Target, a winged helix-turn-helix domain-containing protein from Bacteroidales: MVTFDGITQNLSARQTDILVLLAQSIGQLVPRDEILDTVWGNSSYANSMSLNVQITYLRHILALDTTVKIISIKKKGYILQITS

Starting design, a 66-residue minibinder with two helices: SPLSREERRLAMAEFFPSLADQIFRRAVRRARRAAGRSERLARRILRRGEKDFRVLRDAGEIIASQ

Co-folded model of the target and the binder:
Amino acid sequence: MVTFDGITQNLSARQTDILVLLAQSIGQLVPRDEILDTVWGNSSYANSMSLNVQITYLRHILALDTTVKIISIKKKGYILQITS
Amino acid sequence: SPLSREERRLAMAEFFPSLADQIFRRAVRRARRAAGRSERLARRILRRGEKDFRVLRDAGEIIASQ
């Protein structure tokens, strides 16, 4: 058995909030500006760039198991998908 | 040493519950700090923590059911 306790302790509040928001709507598109507004309070260019960085990090964490992935819908948003 | 496919799946199924536990423990600490100033704020913090905890636990259960 492998624990993720050290990894979960290293997630920022923003990374966690993003993951929670996506996990509320598994399999459904969460619009990019909804994520920016919910997590950052606005959709500035700097926050948009930060979102890209945070998604990349979350993808690396989730890459352990190909049944869990974040799908990008270009210019629209993201989907947390869990498939068999 | 690299993990087997089964070990990777089990680790991922454990990731969401572990994160959920961390979020809830953090929410309890924040609520305790807020309670001295506002019981309403403390309850609001705990309610959000419980909601977020459940969301992540449910995600982990879906993965574990694969």
């Amino acid at each position: 058995m492998v624990t993720f306790d050290g990894i979960t302790q290293n997630l920022s509040a923003r990374q966690t909030d993003i993951l929670v928001l996506l996990a509320q709507s598994i399999g459904q598109l969460v619009p990019r500006d909804e994520i920016l507004d919910t997590v950052w309070g606005n959709s500035s260019y700097a926050n948009s760039m930060s979102l890209n960085v945070q998604i990349t990090y979350l993808r690396h964490i989730l890459a352990l198991d190909t049944t869990v992935k974040i799908i990008s819908i270009k210019k629209k948003g993201y989907i947390l998908q869990i498939t068999s | 040493s690299p993990l087997s496919r089964e070990e990777r799946r089990l680790a991922m199924a454990e990731f969401f519950p572990s994160l959920a536990d961390q979020i809830f423990r953090r929410a309890v600490r924040r609520a305790r700090r807020a309670a001295g100033r506002s019981e309403r704020l403390a309850r609001r913090i705990l309610r959000r923590g419980e909601k977020d905890f459940r969301v992540l636990r449910d995600a982990g259960e879906i993965i574990a059911s694969q």

The site covers a helical face of the target, including Thr16, Asp17, Leu19, Val20 and Leu62, flanked by loops around Asn10 and Leu64 and by the strand residues Val68 and Ile82. All structures are computed, and every statement about binding comes from a prediction, with nothing measured. Each round alters the parent, the best design up to that point.

What happens with alanine in place of Ile23, which lies in the first helix against target Thr16? The design is predicted to bind more tightly and becomes the parent. Ala23 only grazes Thr16, while binder Arg26 now meets target Ala13 and binder Phe15 trades target Thr8 for Val2. A smaller side chain may let the helix settle differently.

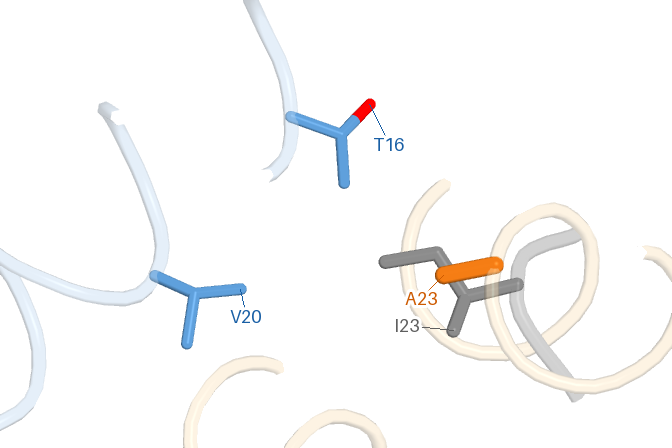
Alanine (orange, new) replaces Ile23 (gray, old) beside Thr16 and Val20 (blue, target). Here and below, any dashes link polar atoms that lie close in one sampled model; a bond that most other predictions lack is treated as absent in the text.

How does lysine do in place of Arg8, a first-helix residue that rests on target Leu64 and hydrogen-bonds to its backbone? It ranks far worse, and arginine stays. Lys8 still touches Leu64, but the hydrogen bond is gone, as is the contact of binder Arg9 with target Asp65. Charge alone seems insufficient, and arginine's longer reach and broad tip may matter.

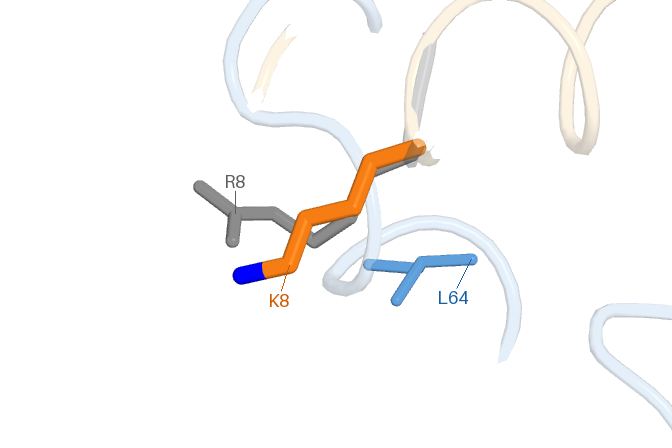
Lysine replaces Arg8 near target Leu64.

In the second helix, Ile62 leans on target Ile82, so what follows from tyrosine in its place? Predicted binding is reduced, and the parent stands. The ring reaches target Ile26 as well as Ile82, but binder Phe16 leaves target Leu62 and binder Gln66 leaves Ile82. The extra bulk probably disturbs packing elsewhere.

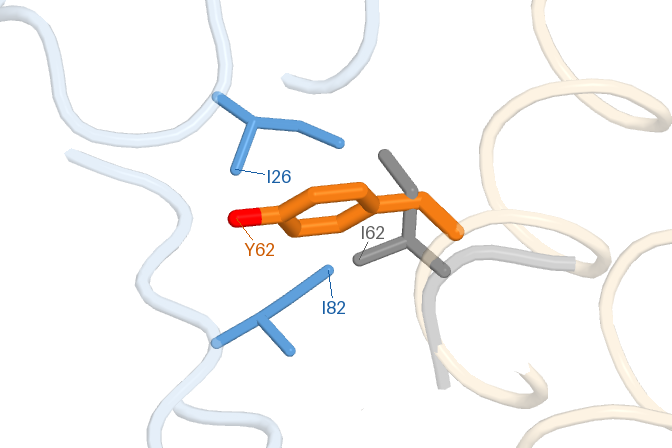
Tyrosine replaces Ile62 by target Ile26 and Ile82.

What about histidine in place of Ser1, tyrosine in place of Arg8 and arginine in place of Ile62, all together? Terminal Ser1 skims target Asp5, Arg8 bonds to the target's Leu64 backbone, and Ile62 contacts target Ile82. The combination is far less likely to bind, by the model, and is dropped. No reliable arrangement of the complex emerges. Losing the hydrogen bond or putting charge against Ile82 could contribute, but the effects cannot be separated.

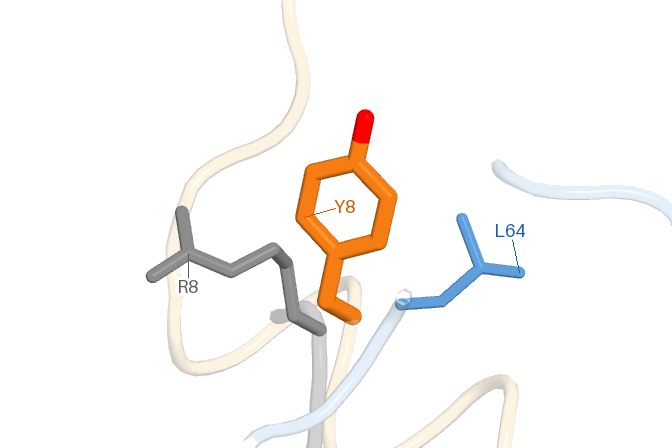
Tyrosine replaces Arg8 next to target Leu64.

Gln22, in the first helix, hydrogen-bonds to target Asn10; what does arginine do in its place? The design ranks far worse and is set aside. The model cannot place it with confidence, so there are no new contacts to read. Arginine may be too long for this loop, and its side chain cannot accept hydrogen bonds as glutamine's can.

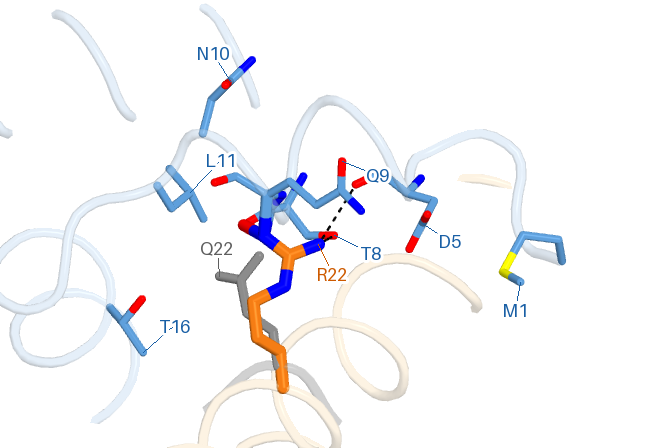
Arginine replaces Gln22 near target Gln9, Asn10, Leu11 and Thr16.

What comes of leucine in place of Ala11, a first-helix residue touching target Phe4? Predicted binding is essentially unchanged, so alanine remains. Leu11 keeps Phe4 and adds target Leu64, while binder Gln66 loses its packing against target Ser84. There appears to be room here, with little reward for filling it.

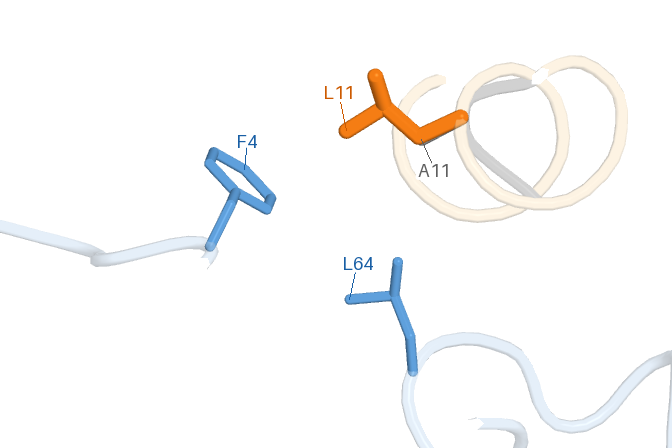
Leucine replaces Ala11 near target Phe4 and Leu64.

And tryptophan in place of Ala59, which lightly brushes target Ala23, Ile26 and Ile82 from the second helix? This is expected to be a much weaker binder and is discarded. Its placement on the target is uncertain. Alanine's light contact may reflect a narrow gap that cannot hold a large side chain.

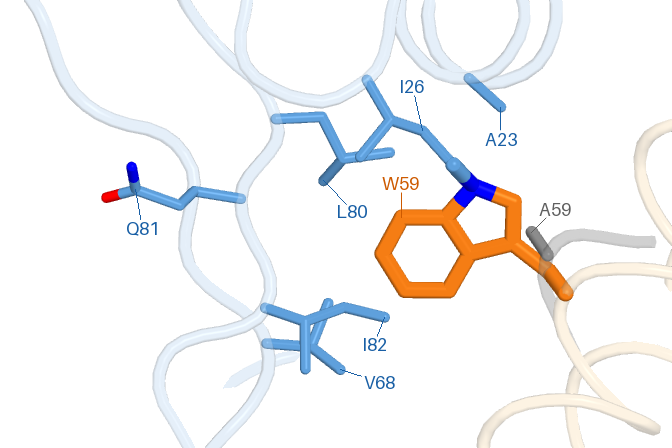
Tryptophan replaces Ala59 among target Ala23, Ile26, Val68 and Ile82.

How does a round fare with tyrosine in place of Phe24, lysine in place of Arg48 and glutamine in place of Asp52? First-helix Phe24 has no lasting target contact. In the second helix, Arg48 forms a salt bridge with target Asp17, and Asp52 lies on target Val20, close to Asp17's like charge. Predicted binding is improved, and all three substitutions enter the parent.

Tyr24 makes no lasting contact either, Lys48 keeps the salt bridge, and Gln52 hydrogen-bonds to Asp17 while still covering Val20. Binder Gln22 and Arg26 also gain hydrogen bonds, to the target's Leu11 backbone and Thr16 respectively. Relief of charge repulsion is a plausible reason, though no single substitution can be credited.

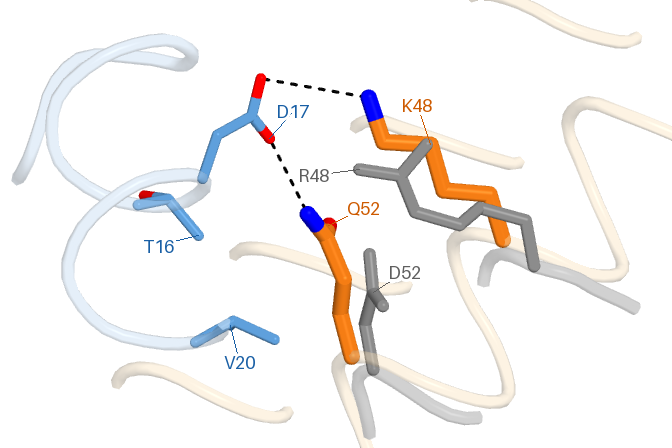
Glutamine replaces Asp52 and lysine replaces Arg48, near target Thr16, Asp17 and Val20.

With Gln52 bonded to target Asp17 and resting on Val20, what does asparagine do in its place? The design is predicted to bind more weakly, so glutamine stays. Asn52 retains Val20 but loses the bond to Asp17, and binder Gln22 lets go of the target's Leu11 backbone. One carbon shorter, this amide probably falls short of its partner.

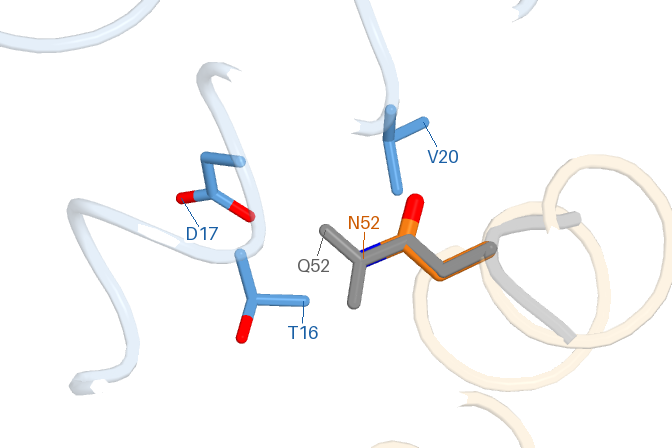
Asparagine replaces Gln52 beside target Thr16, Asp17 and Val20.

What results from leucine in place of Phe15, tyrosine in place of Ser18 and lysine in place of Ala59? In the first helix, Phe15 contacts target Gln9 and Ile61, and Ser18 has no regular partner; Ala59 just reaches target Ala23, Ile26 and Ile82. The trio ranks far worse and is not kept.

The binder now sits differently. Leu15 meets target Phe4, Tyr18 meets target Val2 and Thr16, and Lys59 forms a salt bridge with target Asp65, bonds to Thr67 and lies against Val68 and Ile82. These contacts apparently fail to make up for the former fit, and the responsible substitution is unknown.

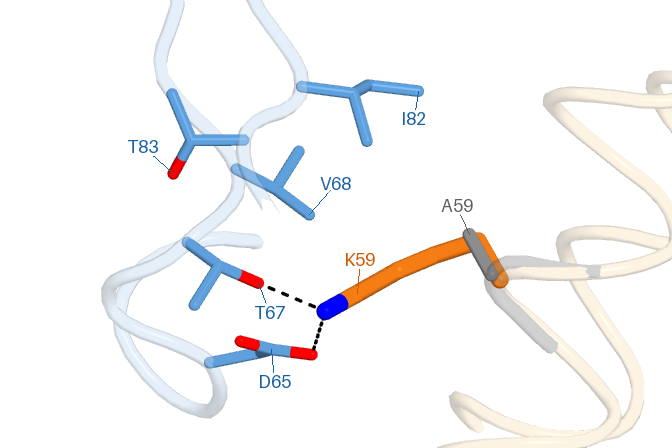
Lysine replaces Ala59 near target Asp65, Thr67, Val68 and Ile82, with the old binder overlaid on the new pose.

Where does the design land with glutamate in place of Arg8, leucine in place of Phe16 and glutamate in place of Gln66? In this parent, Arg8 only grazes target Leu64 and Asp65, first-helix Phe16 covers target Leu19 and Leu62, and terminal Gln66 touches target Ile82 and Ser84, bonding to the latter's backbone. Predicted binding is greatly reduced, leaving the parent as it is. No dependable pose is found. Negative charge near Asp65 and the loss of an aromatic ring are both suspects, neither tested alone.

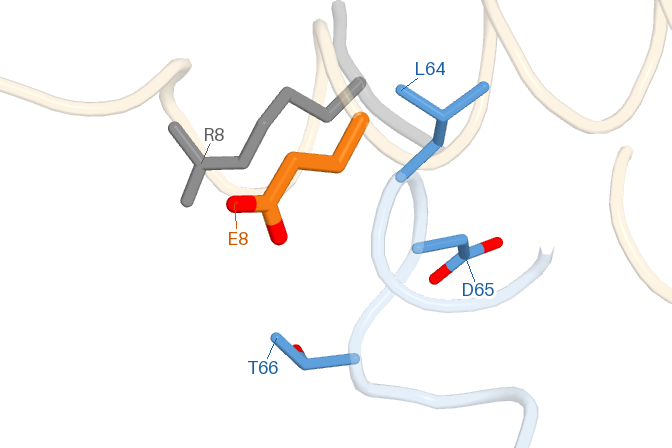
Glutamate replaces Arg8 near target Leu64, Asp65 and Thr66.

Gln22 now hydrogen-bonds to target Asn10 and the backbone of Gln9 and Leu11, so how does tyrosine do in its place? By the model, the design is much less likely to bind, and Gln22 is retained. Tyr22 merely skims target Thr8, Leu11 and Thr16, and binder Arg26 loses its bonds to Leu11 and Thr16. Together with the arginine result, this suggests the loop suits a slim amide that both donates and accepts hydrogen bonds.

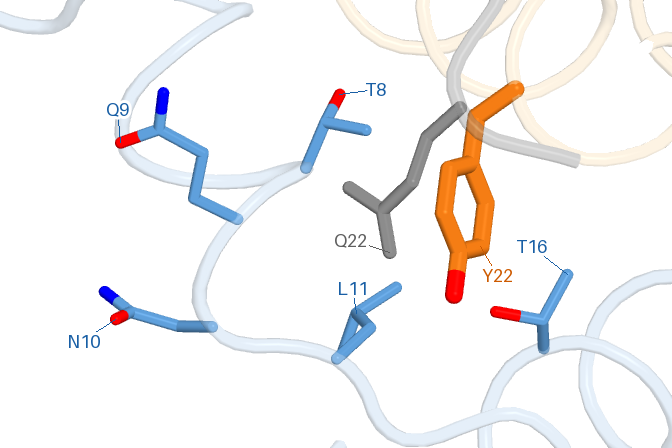
Tyrosine replaces Gln22 along target Thr8, Gln9, Asn10, Leu11 and Thr16.

What is the effect of phenylalanine in place of binder Leu19, which sits in the first helix against target Leu11? It ranks far worse, and leucine stays. Phe19 touches more of the target, spanning Gln9, Asn10, Leu11 and Ile61. The contacts do not explain the drop, though the ring may crowd the loop.

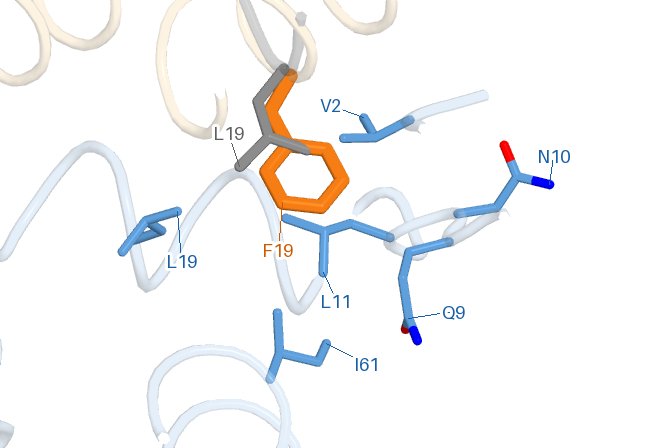
Phenylalanine replaces binder Leu19 near target Gln9, Asn10, Leu11 and Ile61.

What about histidine in place of Lys48, the salt-bridge partner of target Asp17? The design is predicted to bind far more weakly and is not carried forward. His48 hardly reaches Asp17. Shorter and mostly uncharged at neutral pH, histidine probably cannot supply the pairing that lysine and arginine both make.

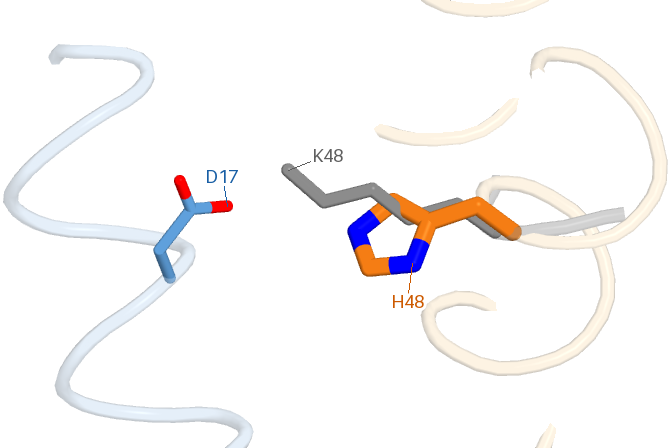
Histidine replaces Lys48 opposite target Asp17.

Pro17 lies in the first helix without a persistent target contact; what does alanine do in its place? This is expected to be a stronger binder, and it becomes the parent. Ala17 has no steady partner either, and the only added contact is distant, between binder Gln66 and target Thr67. The benefit may be indirect, since alanine favors helices and supplies the backbone NH that proline lacks.

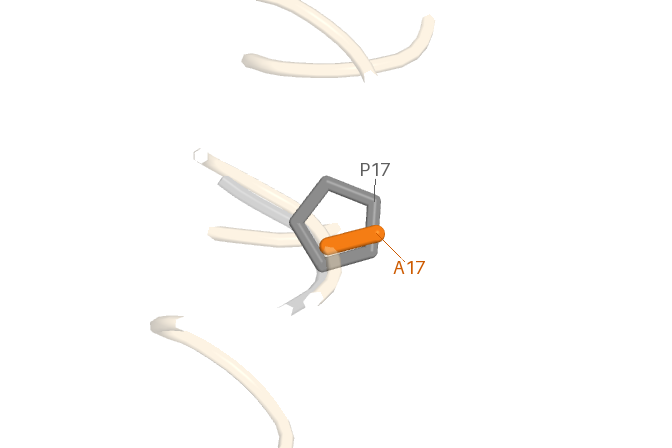
Alanine replaces Pro17, with no target residue near enough to draw.

How does methionine fare in place of Val55, which nestles against target Val20, Ala23 and Gln24 from the second helix? Predicted binding is sharply reduced, so valine remains. The model finds no convincing placement for the binder. A long, flexible chain may fit poorly where compact valine sits close to the target helix.

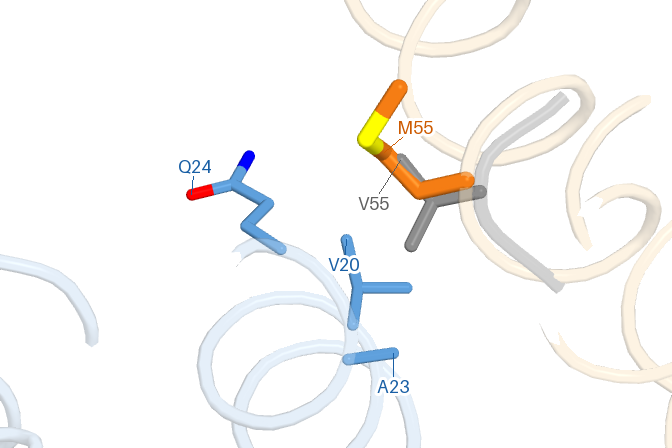
Methionine replaces Val55 against target Val20, Ala23 and Gln24.

The best design carries Ala17, Ala23, Tyr24, Lys48 and Gln52, and it ranks far better than the start, with a confidently predicted interface: SPLSREERRLAMAEFFASLADQAYRRAVRRARRAAGRSERLARRILRKGEKQFRVLRDAGEIIASQ

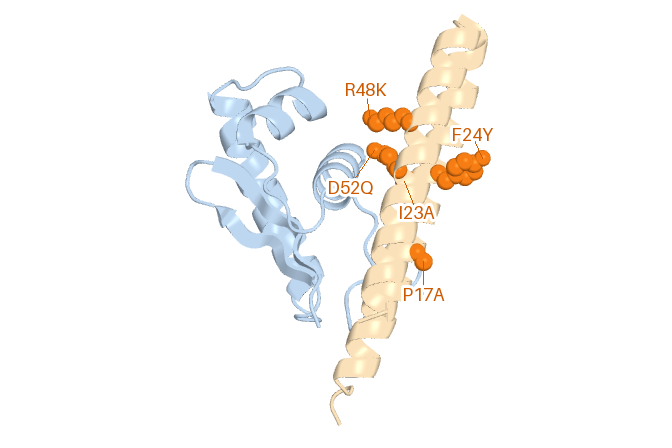
The final complex, with the target pale blue, the binder pale orange and side chains that differ from the start as orange spheres.

The predictions favor a closely fitted hydrophobic center. In the modelled complex, binder Met12, Phe15, Phe16 and Leu56 cover the patch around target Leu19, Ile61 and Leu62, while binder Ile62 and Ile63 meet target Ile82. Modest side chains are preferred on the binder: leucine at 19, alanine at 23 and 59, valine at 55 and isoleucine at 62. Alanine also outranks proline at 17.

Around that center, the predictions favor polar groups with the right reach: binder Gln22 and Arg26 along the target's Gln9 to Thr16 stretch, a long positive side chain at 48 and glutamine at 52 facing target Asp17, and arginine at 8 near target Leu64 and Asp65. They suggest avoiding negative charge beside Asp17, shortening these polar side chains, or adding bulk merely to touch more of the target.